Researcher: The target is a SpoIIAA-like protein from Flavobacteriaceae, possibly a single domain of it: MKIVDSTLADQIKDVYISDYGNFYFLDDVIISELDEGITYTWEEAKKVIEAAKAFYGPTINVSYVSNRINKYSVKPSDWLKFYRGNNRLNAYAVVTKSENSWFNALMEKLFSNVEIERFDNLYEAIDWAKRLSSANLAS

The starting nanobody, numbered sequentially like the target, is: EVQLVESGGGLVQAGESLRLSCAASGSISSAEYMGWYRQPPGKQREGVAAIISNGRTFYAESVKGRFAISKANAKNTVYLQMNSLRPEDTAVYYCKVTLSGRNYWGQGTQVTVSS

The predicted pose of the binder on its target:
Amino acid sequence: MKIVDSTLADQIKDVYISDYGNFYFLDDVIISELDEGITYTWEEAKKVIEAAKAFYGPTINVSYVSNRINKYSVKPSDWLKFYRGNNRLNAYAVVTKSENSWFNALMEKLFSNVEIERFDNLYEAIDWAKRLSSANLAS
Amino acid sequence: EVQLVESGGGLVQAGESLRLSCAASGSISSAEYMGWYRQPPGKQREGVAAIISNGRTFYAESVKGRFAISKANAKNTVYLQMNSLRPEDTAVYYCKVTLSGRNYWGQGTQVTVSS
Repeated sequence: MKIVDSTLADQIKDVYISDYGNFYFLDDVIISELDEGITYTWEEAKKVIEAAKAFYGPTINVSYVSNRINKYSVKPSDWLKFYRGNNRLNAYAVVTKSENSWFNALMEKLFSNVEIERFDNLYEAIDWAKRLSSANLAS
Repeated sequence: EVQLVESGGGLVQAGESLRLSCAASGSISSAEYMGWYRQPPGKQREGVAAIISNGRTFYAESVKGRFAISKANAKNTVYLQMNSLRPEDTAVYYCKVTLSGRNYWGQGTQVTVSS
């Protein structure tokens, strides 16, 4: 299910529109829906991070939902570059029915200490991600 | 299978307006997503504007306030109204429609803005 087809579409505040897919900005969650067959790299991620800083402020404090409705690749070593920049995610949800996509996400976890969880339902993933965002922002 | 054909491109002077059209071969009334993208000379294609199924619109920062995306379901057409054009808006413009979970792209139309 794409987010634009869900009851969550009204919660979208902004969209980073790119050739490799879209990143939907909610209040405390970023949702990615990337196109079939792309390789998502640090160069693409940098552009998204700058867009997120412009929208959320210079200190990003959100959860991330990778809605993997299409098959695509992520370069695993590029996660190290993300964490060297002192960028932090509260949570990393992966929505997929593919065991290969979930296994690749677990390999990504080896390079980070972020909470990561698999879902096959977009609503459950966003609810989980929002709870973790709220817990981290509780002050 | 839906085919998309862009039109309305051309050569214009800076400050002028153009309206791009994207005609679909089938109904777009239930389309989940419609977007305009552009590829400037020697650069990667970038997103310009989007309209989603509930009618909300979104824009790249570089075009906010100048460009407007809309659709006419009765004509199976998506539009991009481009006002106050600048030389940096020079690009091939593409439309994208997502319908029944499938993405469809047009072949592109050239827009050239002279200073």

Modeller: All structures and outcomes here are computed, with effects on binding predicted from modelled interfaces rather than measured.

Researcher: With the starting design as the reference, what does E32R do in CDR1?

Modeller: The binder's Glu32 rests against the target's Asp5, putting two negative charges close together. With arginine, the modelled interface deteriorates. The variant has no reliable pose, so its contacts are unknown. Reversing the charge looks attractive, but that pairing alone is evidently a poor guide.

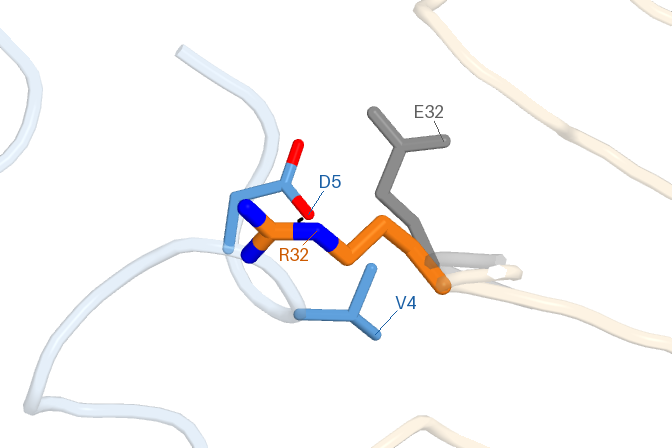
E32R near the target's Val4 and Asp5, with the old side chain gray, the new one orange and target residues blue. Only one of the repeated predictions is pictured each time, with dashes for its possible hydrogen bonds; some don't hold up in repeat predictions, and the text doesn't count them.

Researcher: In CDR2, Ile52 lies against the target's Val4. What about I52L?

Modeller: It gives a predicted loss, and the binder's placement becomes uncertain. Leucine is equally large and hydrophobic but branches farther from the backbone, so the fit against Val4 may depend on shape.

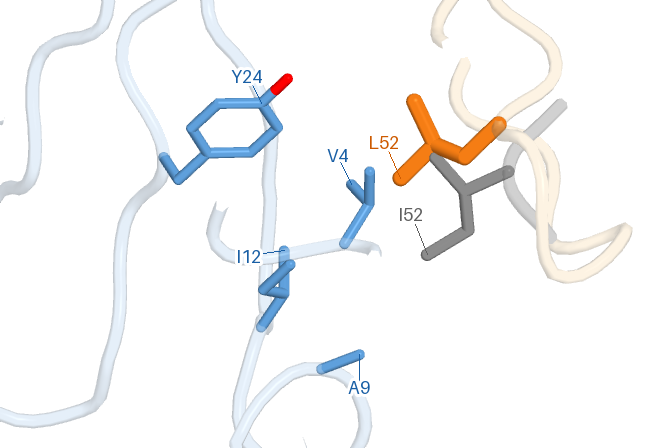
I52L with the target's Val4, Ala9, Ile12 and Tyr24.

Researcher: What happens when E32M is combined with F58N?

Modeller: Glu32 is still beside the target's Asp5, while Phe58 in CDR2 covers the target's Ile12, Asp14 and Val15. The calculation disfavors the pair and settles on no clear arrangement. A small, polar asparagine probably replaces the ring's packing poorly, though either replacement could be responsible.

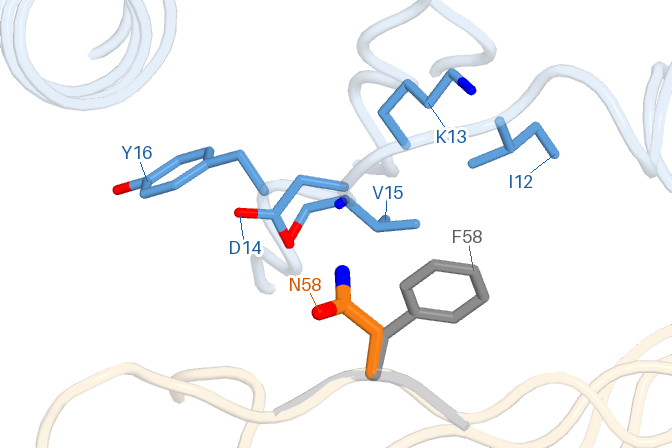
F58N, laid onto the reference's pose, with target residues Ile12 through Tyr16.

Researcher: And methionine at two positions, I52M and F58M?

Modeller: These replace the side chains meeting the target's Val4 and its stretch from Ile12 to Val15. The variant is expected to be a weaker binder, and its pose is unresolved. Methionine is hydrophobic but flexible, and may fill these sites less well than the stiffer originals. The two effects cannot be separated.

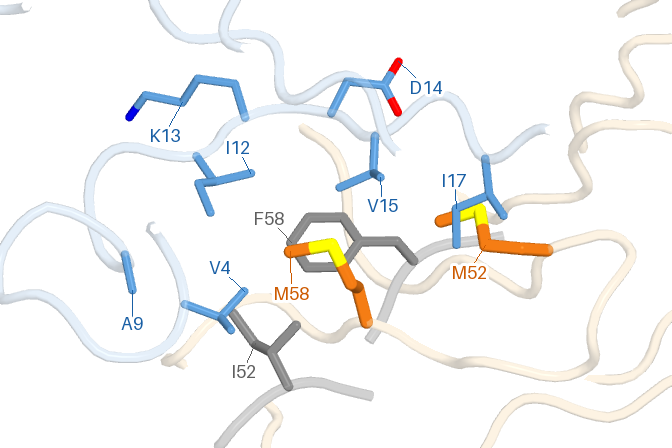
I52M and F58M among target residues including Val4, Ile12, Asp14 and Val15.

Researcher: Ser53 in CDR2 hydrogen-bonds to the backbone of the target's Val4. How does S53G fare?

Modeller: The result is a predicted loss, with no dependable geometry to inspect. Glycine removes the hydroxyl and gives the loop more freedom, either of which might loosen its hold.

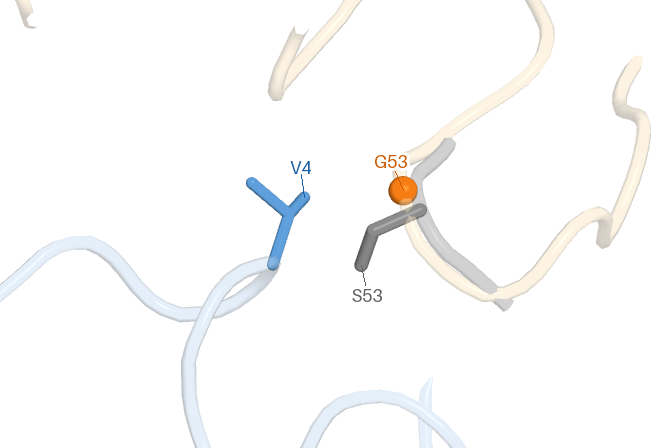
S53G beside the target's Val4.

Researcher: What about a large side chain there, S53W?

Modeller: Starting from the same serine and its bond to the target's Val4, the modelled interface again deteriorates. Where the tryptophan would sit is unclear. Since both shrinking and enlarging the residue are disfavored, a small polar group seems to suit this close approach to the target's backbone.

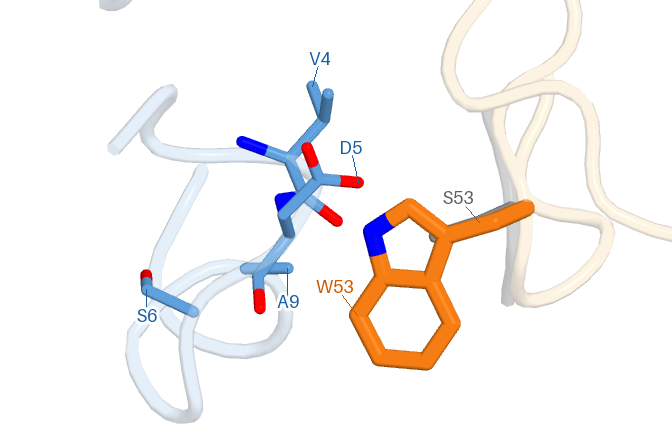
S53W, laid onto the reference's pose, with the target's Val4, Asp5, Ser6 and Ala9.

Researcher: How do R56M and F58Y do together in CDR2?

Modeller: Arg56 hydrogen-bonds to the backbone of the target's Ala9, Asp10 and Ile12, and Phe58 lies on Ile12, Asp14 and Val15. This variant is disfavored and cannot be placed with confidence. Methionine lacks a polar tip for those bonds, and tyrosine adds a hydroxyl that may not fit, but neither can be singled out.

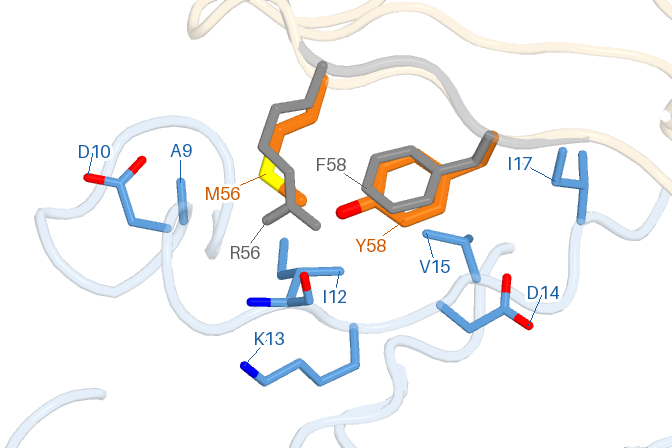
R56M and F58Y, laid onto the reference's pose, with target residues including Ala9, Asp10, Ile12 and Val15.

Researcher: Met34 in CDR1 has no consistent contact with the target. What does M34I do?

Modeller: The modelled interface improves, and this variant becomes the reference. Ile34 makes no lasting contact either, so contacts do not explain the gain. This position usually points into a nanobody's core, where isoleucine might help support the loop.

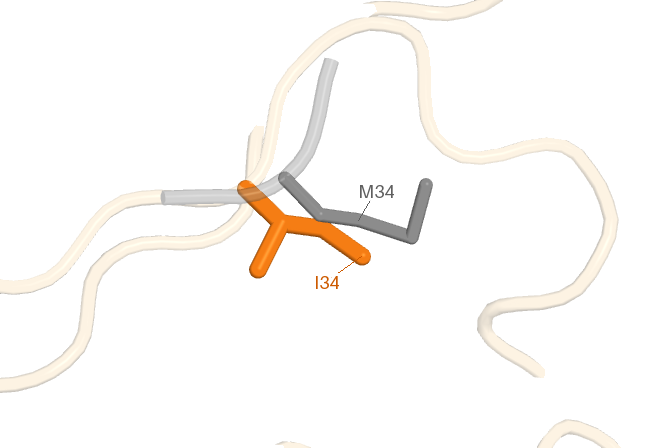
M34I, with no target residue close enough to be drawn.

Researcher: On that reference, what about Y33R in CDR1 with S100D in CDR3?

Modeller: Tyr33 leans on the target's Asn22, while Ser100 has no regular partner. The predicted loss is large, and no trustworthy pose emerges. Arginine may be ill suited to the partly hydrophobic surface around Asn22, or the new aspartate may be unwelcome on an already acidic target.

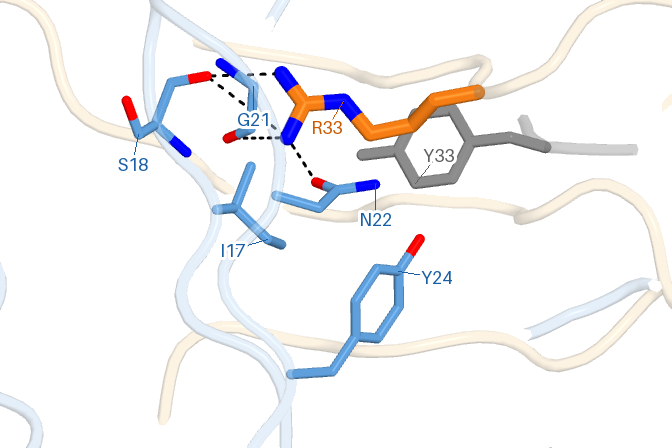
Y33R with the target's Ile17, Ser18, Gly21, Asn22 and Tyr24.

Researcher: And Y33I alone, replacing that same ring against the target's Asn22?

Modeller: It is expected to be a stronger binder, and Ile33 is carried forward with Ile34. The new side chain only grazes the target's Val15, Ile17, Asn22 and Tyr24, while the binder's Glu32 gains packing against the target's Lys2. A compact hydrophobic residue may let CDR1 settle more comfortably over these strands.

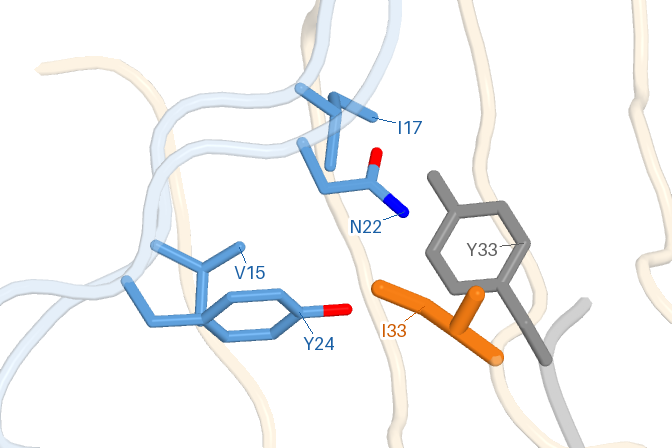
Y33I with the target's Val15, Ile17, Asn22 and Tyr24.

Researcher: Phe58 now covers the target's Ile12, Lys13, Asp14 and Val15. What does F58W do?

Modeller: The modelled interface deteriorates sharply, leaving the pose undetermined. Tryptophan is still aromatic, but its larger ring system may not fit a site that accommodates phenylalanine.

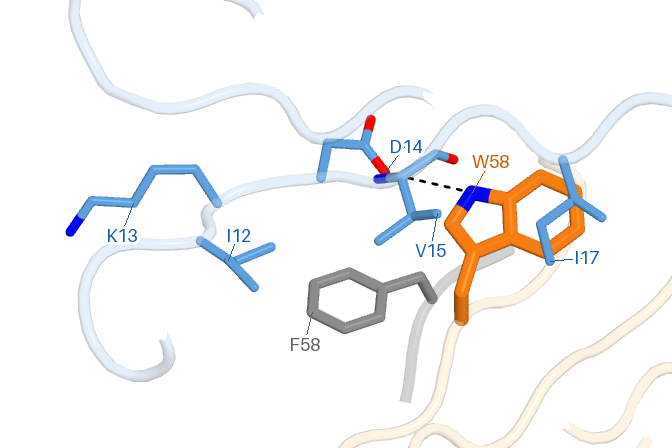
F58W with the target's Ile12, Lys13, Asp14, Val15 and Ile17.

Researcher: How about I33L together with S53G?

Modeller: Ile33 brushes the target's Val15, Ile17, Asn22 and Tyr24, and Ser53 bonds to the backbone of its Val4. The calculation strongly disfavors this pair and offers no reliable contacts. S53G is already a predicted loss in the starting design, so it probably contributes, and leucine's own effect stays unknown.

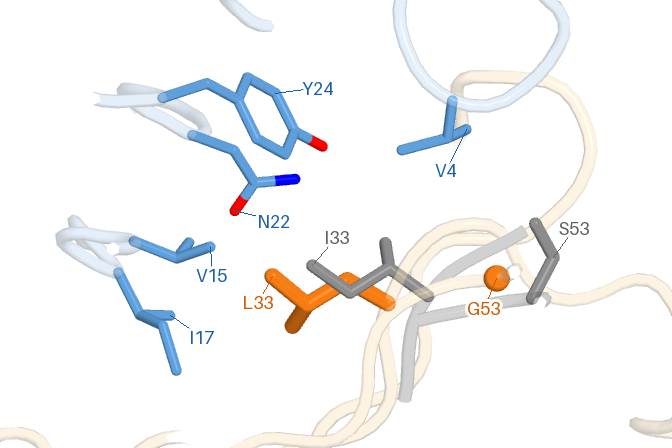
I33L and S53G with the target's Val4, Val15, Ile17, Asn22 and Tyr24.

Researcher: What comes of R56N with R102V in CDR3?

Modeller: Arg56 has its backbone bonds to the target's Ala9, Asp10 and Ile12, whereas Arg102 makes no persistent contact. The pair brings a predicted gain, and both replacements join the reference. Asn56 just reaches the target's Asp10, and Val102 has no steady partner. The contacts do not account for the gain, and neither replacement can take the credit alone. Still, the arginine's bonds appear dispensable in this combination.

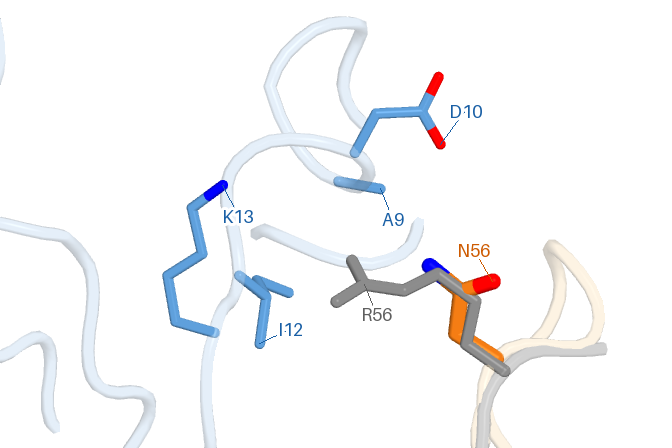
R56N with the target's Ala9, Asp10, Ile12 and Lys13.

Researcher: Gly101 in CDR3 makes only glancing contact with the target's Lys2. What about G101N?

Modeller: The calculation favors it, making it the new reference. Asn101 lies against Lys2 and hydrogen-bonds to both it and the target's Asn70, although the binder's framework Lys64 loses its salt bridge to the target's Asp14. An amide can both donate and accept hydrogen bonds, which probably suits these polar loop residues well enough to outweigh that loss.

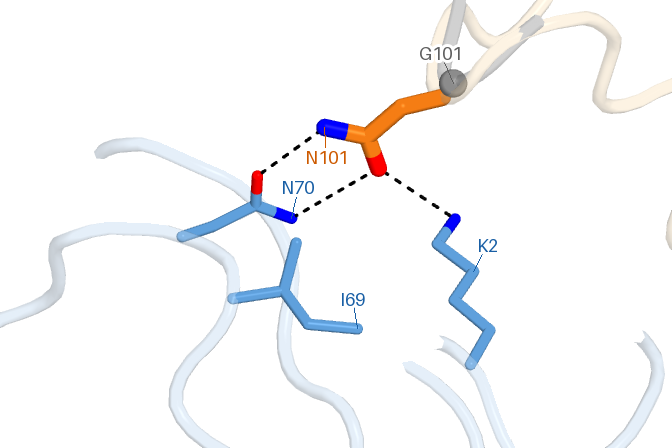
G101N with the target's Lys2, Ile69 and Asn70.

Researcher: And F58L, where the ring still spans the target's Ile12 through Val15?

Modeller: This variant is expected to be a much weaker binder, with no well-defined placement. Leucine keeps the hydrophobic character but lacks a broad, flat face. Taken with the tryptophan result, that suggests the site is selective for both size and shape.

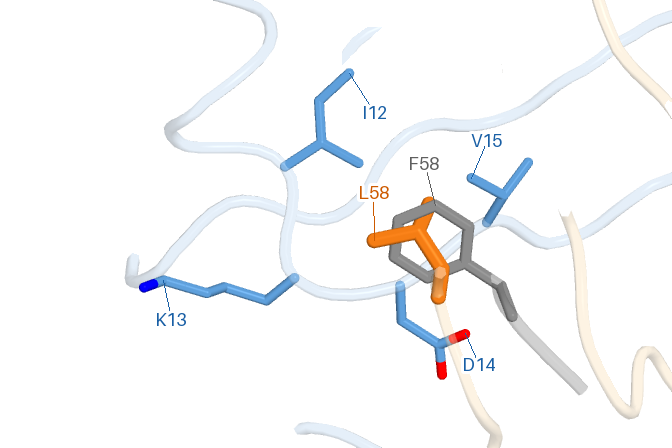
F58L with the target's Ile12, Lys13, Asp14 and Val15.

Researcher: Which design comes out best overall?

Modeller: The one carrying Y33I, M34I, R56N, G101N and R102V. Its interface is confidently modelled, and it is predicted to bind far better than the starting design.

Its sequence is: EVQLVESGGGLVQAGESLRLSCAASGSISSAEIIGWYRQPPGKQREGVAAIISNGNTFYAESVKGRFAISKANAKNTVYLQMNSLRPEDTAVYYCKVTLSNVNYWGQGTQVTVSS

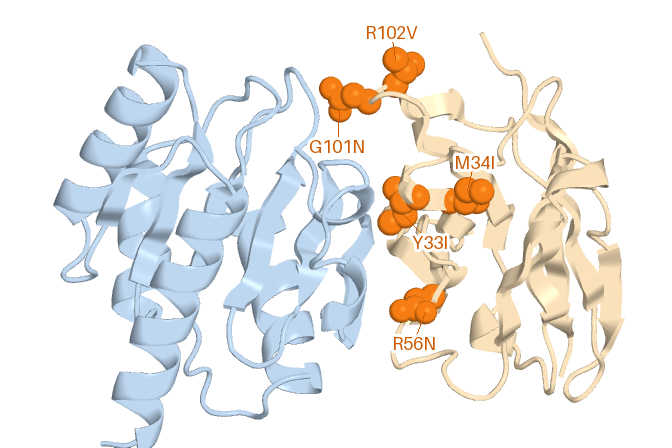
The whole final complex, with the target pale blue, the binder pale orange and the side chains that differ from the start as orange spheres.

Researcher: What does this target want from a binder?

Modeller: The predictions favor keeping a closely fitted CDR2. The binder's Phe58 covers the target's Ile12 through Val15, Ile52 meets Val4, Ser53 bonds to the Val4 backbone, and Asn54 bonds to Asp10. Alongside them, the binder's Ala50 and Tyr37 rest on the target's Ile17.

Polar and charged partners surround that packing. The binder's Arg45 and Lys96 form salt bridges with the target's Asp19 and Asp35, while its Gln44 and Asn103 hydrogen-bond to Lys47 and Asp35, respectively. Like Asn54, Ala50 and Tyr37, these are never varied, so their importance is inferred from the model alone. The target's Lys2 takes an amide from binder position 101 and a salt bridge from Glu32, which argues for keeping that glutamate despite the nearby Asp5. The calculation also favors compact, branched isoleucine at binder positions 33 and 34, and Asn56 and Val102 as a pair.

On these predictions, the things to avoid in the binder are arginine at 32, leucine at 52, glycine or tryptophan at 53, and above all replacing Phe58, since every variant that does so is disfavored, even when the substitute is hydrophobic or aromatic.